# Substitutions in a minibinder against a YhcH/YjgK/YiaL family protein

The starting design was a 90-residue minibinder that laid two helices and their connecting loop across strands and loops of its target, a YhcH/YjgK/YiaL family protein from the PVC group.

Target sequence: MILDTLENSARYESLNSRFAKAFAYLRTVDGTQPLGRFDLDGDHCFALVQTYDTKPMEKAKFEAHRKYIDVQFIYSGRETILWAPLVAMQEETMAYNEEKEAALWKLIPDVTPLHLSGGHFAILYPQDAHAPCIEWDKPEQVFKVVIKVAVE

Starting binder sequence: SIVEIVRRAFEKQNGEWAKEAAPTTEKIAAASDEHFDIISGPKKLSPDEEARFKQLDGELAVLFQQRAPVRDKMEVLDQAFKAFLRAAAQ

The two are predicted to dock like this:
Amino acid sequence: MILDTLENSARYESLNSRFAKAFAYLRTVDGTQPLGRFDLDGDHCFALVQTYDTKPMEKAKFEAHRKYIDVQFIYSGRETILWAPLVAMQEETMAYNEEKEAALWKLIPDVTPLHLSGGHFAILYPQDAHAPCIEWDKPEQVFKVVIKVAVE
Amino acid sequence: SIVEIVRRAFEKQNGEWAKEAAPTTEKIAAASDEHFDIISGPKKLSPDEEARFKQLDGELAVLFQQRAPVRDKMEVLDQAFKAFLRAAAQ
Repeated sequence: MILDTLENSARYESLNSRFAKAFAYLRTVDGTQPLGRFDLDGDHCFALVQTYDTKPMEKAKFEAHRKYIDVQFIYSGRETILWAPLVAMQEETMAYNEEKEAALWKLIPDVTPLHLSGGHFAILYPQDAHAPCIEWDKPEQVFKVVIKVAVE
Repeated sequence: SIVEIVRRAFEKQNGEWAKEAAPTTEKIAAASDEHFDIISGPKKLSPDEEARFKQLDGELAVLFQQRAPVRDKMEVLDQAFKAFLRAAAQ
């Protein structure tokens, strides 16, 4: 798991052959992007542009992916992503689903809160279980871009 | 104490505005959950899914606009109270 600001993103571009493309796209984000999916390299690298209201901690659902790395970027608003190592997950609520490309678990007591605001990103690998979309202190509108990068 | 009086006034007003916004906040939460769920996988959207996603975009935009005046007041109040607490601590 990596948590940093977009200004520092260049230092991570050597970690995956498609990260340079992912961060180049994120540097163009100004809040005017249409919502939806945009392919950067077909199914190997694509952007999901979203807006929504954050939700309370008790509605948290932990998820993990197998085929993609998440680069989750907050353009505006404040979001908490709860983090734990995948091996710490306990009660599975959805077995790995090919269509959603995720498995789900119940919230566990011992988590690390990642506090993101405008300009922050997290890189979440398949070993990084996470519960996204959590409020800091109240429901808040977030504009988020998630880059899905295929695991090599 | 004066700090306690001001804090109680802040909590009362903030609570009243939160209650005013609650029905809209509940609609936003429901629409946000479905909106996120539609787009969250690697599968390209079907035409029906794309239409529903765009419909939810429009609904969220209206709901956020409806809530914005109350949320703007709450943010101003929160900043004023935080500034008061900082001054009172010095």

On the binder's first helix, Ser32 rested against target Tyr52, and Ile39 against target Gly36 and Gln50. In the loop, Pro42 made a backbone hydrogen bond to target Arg37. The second helix ran from target Leu35, met by Phe53 and Asp57, past target Asp53, paired with Arg67, to target Lys138, paired with Glu75.

All structures and binding effects described here were computed, and none was measured experimentally. Each trial modified the best design so far, the incumbent, and was compared with it.

## Trial 1: p.Phe64Tyr/p.Arg71Trp

With p.Phe64Tyr/p.Arg71Trp, predicted affinity increased greatly. Binder Phe64 had lain against target Tyr52 and Gln141; tyrosine, with its added hydroxyl, kept Gln141 and hydrogen-bonded to the backbone and side chain of target Asp53. At binder position 71, a hydrogen bond to the backbone of target Pro139 gave way to tryptophan packing against that proline, a favorable pairing of rings. Neither substitution could be credited separately, and both were carried forward.

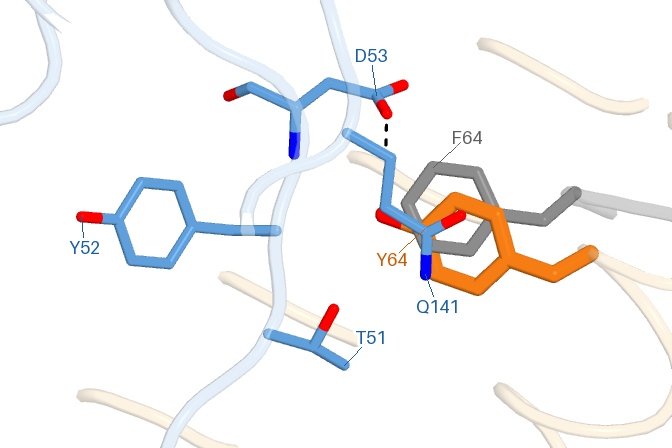
Binder p.Phe64Tyr, with the old side chain gray, the new one orange, and target Thr51, Tyr52, Asp53 and Gln141 blue. In every panel, a dashed line is a polar contact in that particular model; only those that persist from model to model count as bonds in the text.

## Trial 2: p.Ile39Ser/p.Lys82Asn

The pair p.Ile39Ser/p.Lys82Asn was predicted to diminish binding and was discarded. Binder Ile39 had covered target Gly36, whereas the small, polar serine only grazed target Leu48. Binder Asn82 gave up the lysine's salt bridge to target Asp137, along with its proximity to the like-charged target Arg78. Either the lost packing or the lost bridge could have been responsible.

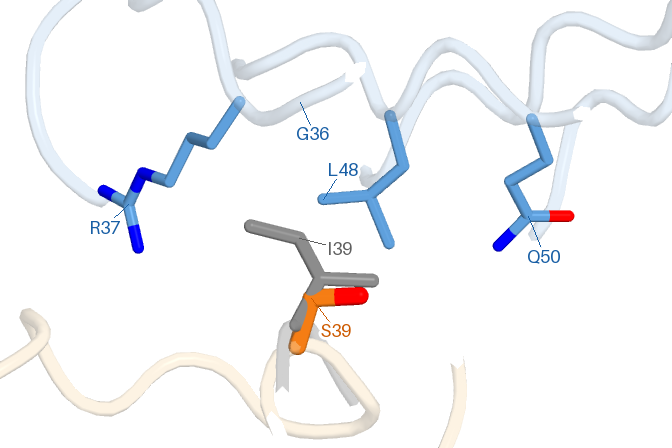
Binder p.Ile39Ser beside target Gly36, Arg37, Leu48 and Gln50.

## Trial 3: p.Pro42Lys

Predicted affinity was essentially unchanged by p.Pro42Lys, so the incumbent stood. Like proline, lysine bonded through its backbone to target Arg37 and touched target Tyr68. It lost target Phe46 and Glu101 and approached the positive target Lys67, but gained a backbone hydrogen bond with target Glu99, which may have offset those costs.

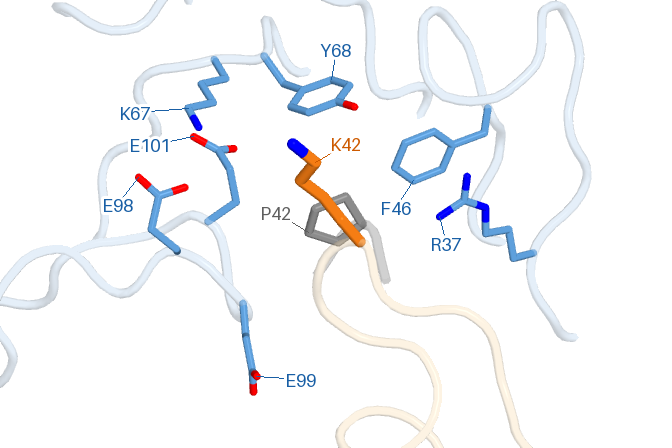
Binder p.Pro42Lys among target Arg37, Phe46, Lys67, Tyr68, Glu99 and Glu101.

## Trial 4: p.His35Leu/p.Tyr64Arg

Introducing p.His35Leu/p.Tyr64Arg decreased predicted affinity, and neither substitution was kept. Binder His35 had leaned on target Leu35, which its replacement scarcely reached. Binder Arg64 formed a salt bridge with target Asp53 and a hydrogen bond with target Gln141, while binder Ser32 and Asp57 lost their packing. The new polar bonds apparently did not make up for a looser fit.

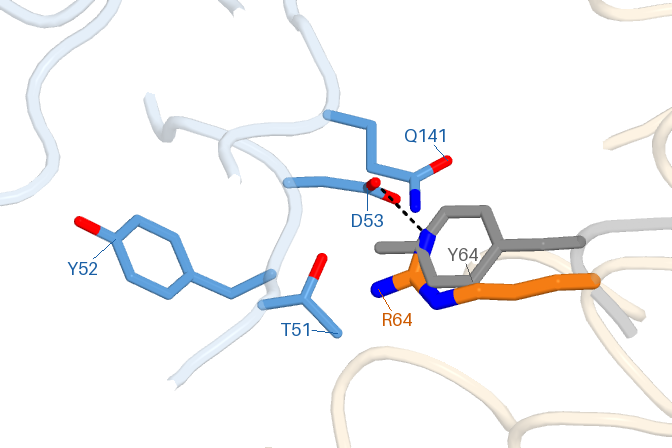
Binder p.Tyr64Arg with target Thr51, Tyr52, Asp53 and Gln141.

## Trial 5: p.Asp33Leu/p.Arg67His

A large decrease in predicted affinity followed p.Asp33Leu/p.Arg67His, and the pair was dropped. Binder Asp33 had made no lasting target contact, while Arg67 had formed a salt bridge with target Asp53. The variant could not be placed reliably on the target, so its contacts were unknown. Histidine, shorter and mostly neutral, would plausibly fail to sustain that bridge, though an effect of Leu33 could not be excluded.

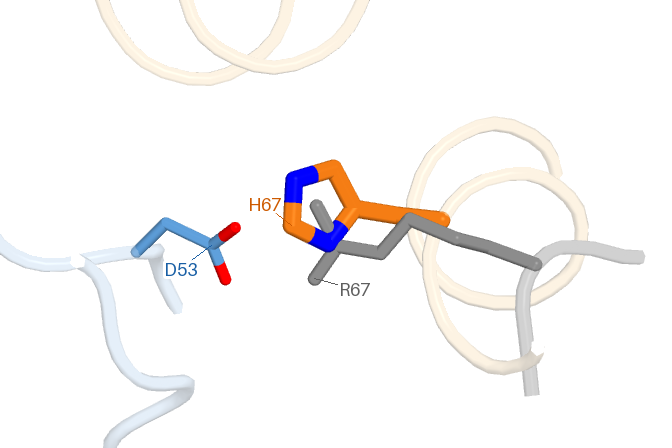
Binder p.Arg67His and target Asp53.

## Trial 6: p.Asp57Asn/p.Lys82Ala

The substitutions p.Asp57Asn/p.Lys82Ala left predicted binding about level and were not adopted. Binder Asn57 sat against target Leu35 as aspartate had. Alanine at binder position 82 removed both the attraction to target Asp137 and the repulsion from target Arg78, and binder Asp78 gained a salt bridge to target Lys138. Lys82 thus seemed dispensable, pointing to Ser39 as the likelier liability in trial 2.

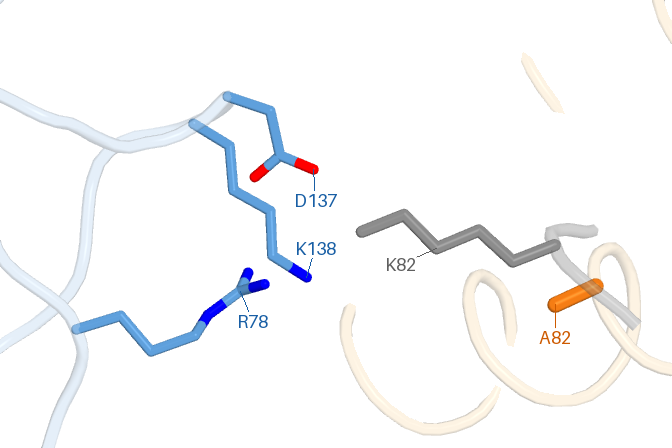
Binder p.Lys82Ala near target Arg78, Asp137 and Lys138.

## Trial 7: p.Asp37Trp

With p.Asp37Trp, predicted affinity held steady, and aspartate was retained. Binder Asp37 had only brushed target Lys100; tryptophan lay against it and bonded to it through the backbone. Added contact with a flexible lysine in a loop may have been worth little.

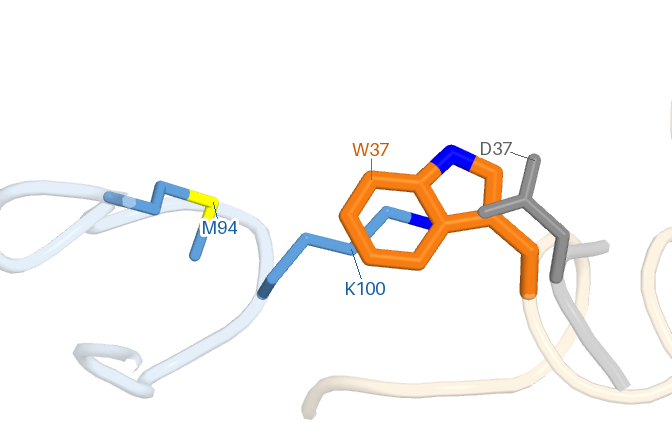
Binder p.Asp37Trp with target Met94 and Lys100.

## Trial 8: p.Ser32Asn/p.Arg67Lys

The combination p.Ser32Asn/p.Arg67Lys was predicted to diminish binding sharply and was rejected. Binder Asn32 still met target Tyr52, and binder Lys67 still paired with target Asp53, so the contacts did not explain the loss. Asparagine may have fitted poorly where serine sat, or lysine may have lacked the bonding geometry of arginine.

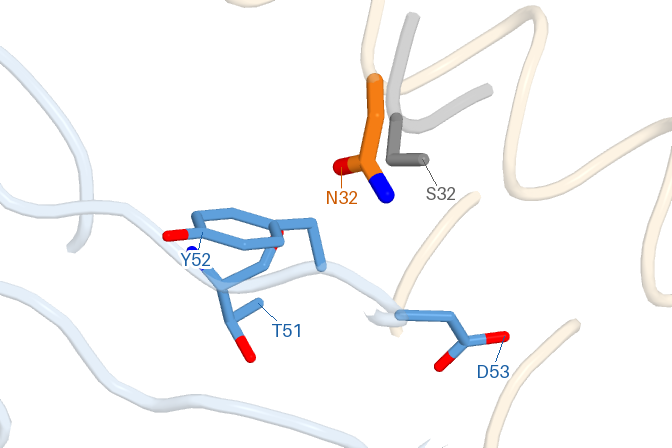
Binder p.Ser32Asn beside target Thr51, Tyr52 and Asp53.

## Trial 9: p.Ser32Tyr/p.Asp78Gln

Predicted affinity decreased steeply with p.Ser32Tyr/p.Asp78Gln, leaving the incumbent in place. Binder Tyr32 remained against target Tyr52, and binder Gln78 hydrogen-bonded to target Lys138, which aspartate had simply touched. These contacts offered no clear cause. This trial and the previous one both enlarged Ser32, suggesting limited room there, although neither isolated that change.

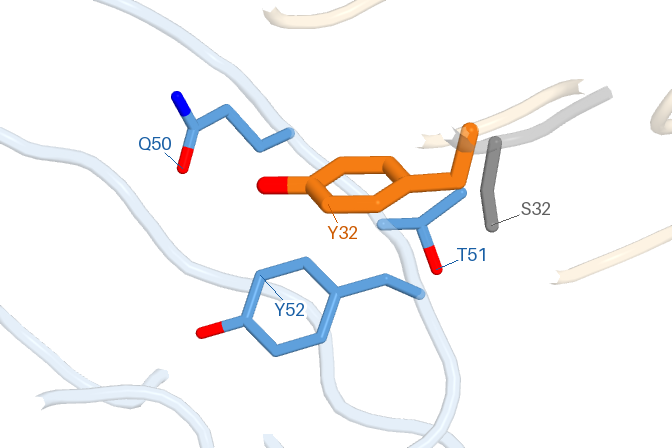
Binder p.Ser32Tyr beside target Gln50, Thr51 and Tyr52.

## Trial 10: p.Phe53Val

The single substitution p.Phe53Val was predicted to boost binding, and the variant became the incumbent. Binder Phe53 had pressed on target Leu35 and Gly36, which the smaller valine hardly touched. Binder His35, however, gained a hydrogen bond to the backbone of target Gly36, and both it and binder Ile39 now reached target Gln50, while binder Phe36 drew away. Removing the bulky ring may have let the first helix settle better against the target.

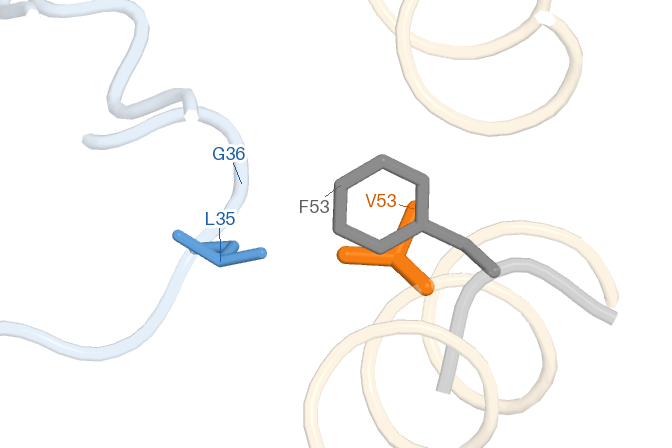
Binder p.Phe53Val with target Leu35 and Gly36.

## Trial 11: p.Ile39Lys

On the new incumbent, p.Ile39Lys decreased predicted affinity and was set aside. Isoleucine had fitted against target Gly36, Leu48 and Gln50. Lysine added hydrogen bonds to the backbones of target Gly36 and Val49 but lost Gln50, and the hydrogen bonds from binder His35, Asp37 and Lys43 disappeared. Consistent with trial 2, the site appeared to prefer a branched hydrophobic side chain.

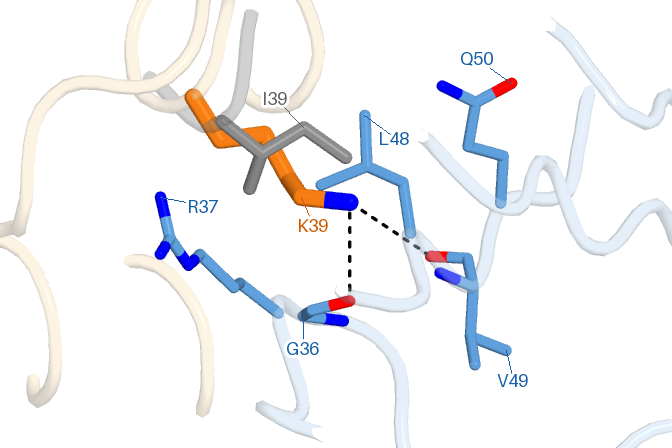
Binder p.Ile39Lys among target Gly36, Arg37, Leu48, Val49 and Gln50.

## Trial 12: p.Tyr64Phe/p.Ala88Val

No appreciable change in predicted affinity accompanied p.Tyr64Phe/p.Ala88Val, and the incumbent stayed. Lacking the hydroxyl, binder Phe64 lost the hydrogen bonds to target Asp53 and lay against target Tyr52 and Gln141. Binder position 88 had no stable target contact as either alanine or valine.

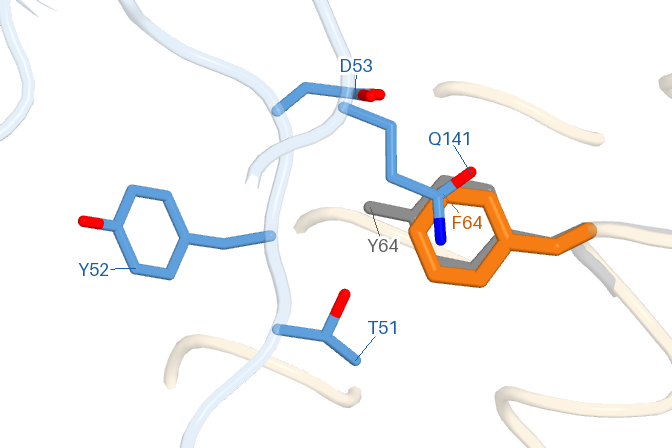
Binder p.Tyr64Phe with target Thr51, Tyr52, Asp53 and Gln141.

## Trial 13: p.Tyr64Phe

Alone, p.Tyr64Phe was likewise predicted to be neutral, and tyrosine was kept. The ring again traded target Asp53 for target Tyr52, and binder Leu60 again lost contact with target Thr51, as it had in trial 12. The hydroxyl therefore seemed to add little. By inference, Trp71 may have supplied much of the gain in trial 1, though it was never tested alone.

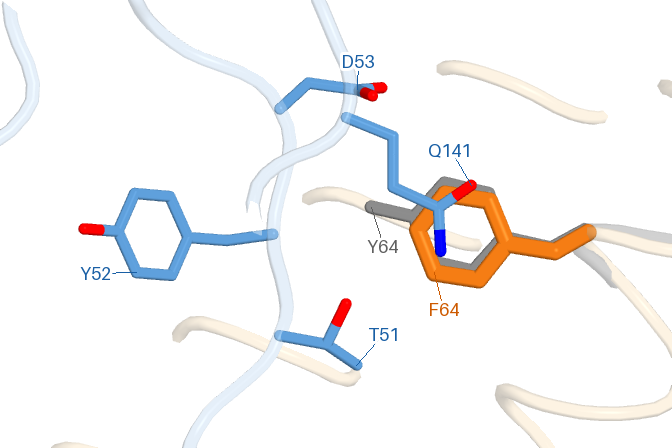
Binder p.Tyr64Phe beside target Thr51, Tyr52, Asp53 and Gln141.

## Trial 14: p.Leu60Ser

Predicted binding remained much the same after p.Leu60Ser, which was not carried forward. Binder Leu60 had rested on target Thr51, whereas serine found no steady partner. That hydrophobic contact was probably peripheral.

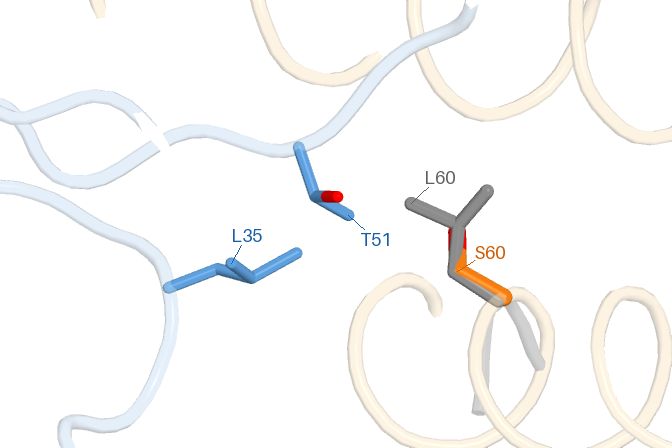
Binder p.Leu60Ser near target Leu35 and Thr51.

## Trial 15: p.Phe36Arg/p.Val70Thr

The pair p.Phe36Arg/p.Val70Thr made little difference to predicted affinity and did not displace the incumbent. Binder Phe36 by now only skimmed target Gln50, and arginine brought a like charge near target Lys144 without evident penalty. Binder position 70 made no persistent target contact before or after. Neither site appeared to bear much of the interface.

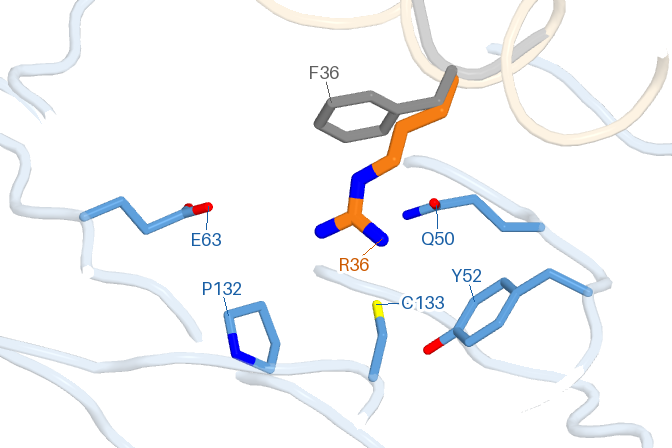
Binder p.Phe36Arg with target Gln50, Tyr52, Glu63, Pro132 and Cys133.

## Trial 16: p.Asp57Asn/p.Arg67Leu

Together, p.Asp57Asn/p.Arg67Leu were predicted to diminish binding, and both were discarded. Binder Asn57 preserved the packing and hydrogen bond with target Leu35, but the uncharged Leu67 lost the salt bridge to target Asp53. Binder His35 also lost its hold on target Gly36 and Gln50. Because Asn57 had been tolerated in trial 6, removal of Arg67 was the more probable cause.

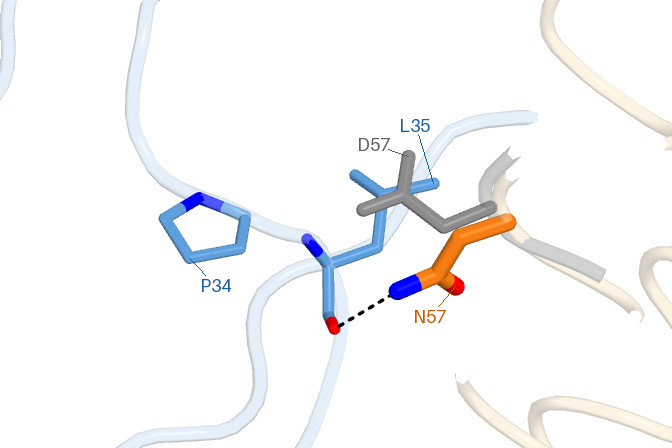
Binder p.Asp57Asn beside target Pro34 and Leu35.

## The final design: p.Phe53Val/p.Phe64Tyr/p.Arg71Trp

The best design overall was the incumbent from trial 10, whose predicted affinity was far above that of the start and whose interface was modelled with confidence.

Final binder sequence: SIVEIVRRAFEKQNGEWAKEAAPTTEKIAAASDEHFDIISGPKKLSPDEEARVKQLDGELAVLYQQRAPVWDKMEVLDQAFKAFLRAAAQ

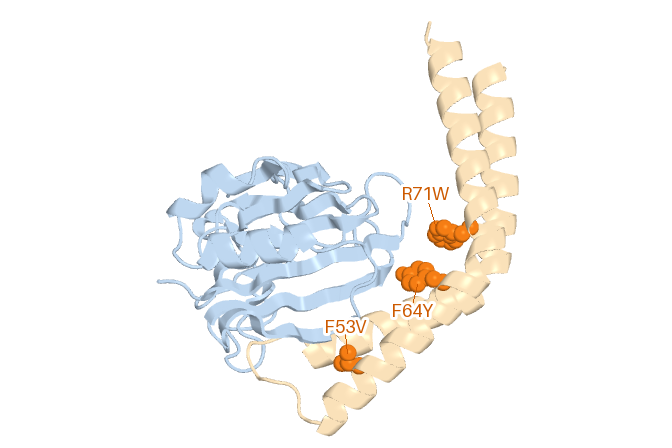
The final complex, with the target pale blue, the binder pale orange, and the substituted side chains Val53, Tyr64 and Trp71 as orange spheres.

Around target Tyr52 and Asp53, the predictions favored a binder with arginine at position 67, a small serine at 32 and an aromatic ring, tyrosine or phenylalanine, at 64. Every variant that replaced Arg67 or enlarged Ser32 fared worse, as did the one with Arg64, although each carried a second substitution. Tryptophan at binder position 71 appeared to suit target Pro139.

Around target Gly36, Leu48 and Gln50, the predictions favored hydrophobic isoleucine over polar or charged residues at binder position 39, and compact valine over phenylalanine at 53, with His35 bonding to the target backbone. Binder positions 36, 37, 42, 57, 60, 70, 82 and 88 each tolerated a substitution without gain. Extra hydrogen bonds alone did not reliably increase predicted affinity, and the changes to avoid were those that sacrificed close packing or the arginine salt bridge to target Asp53.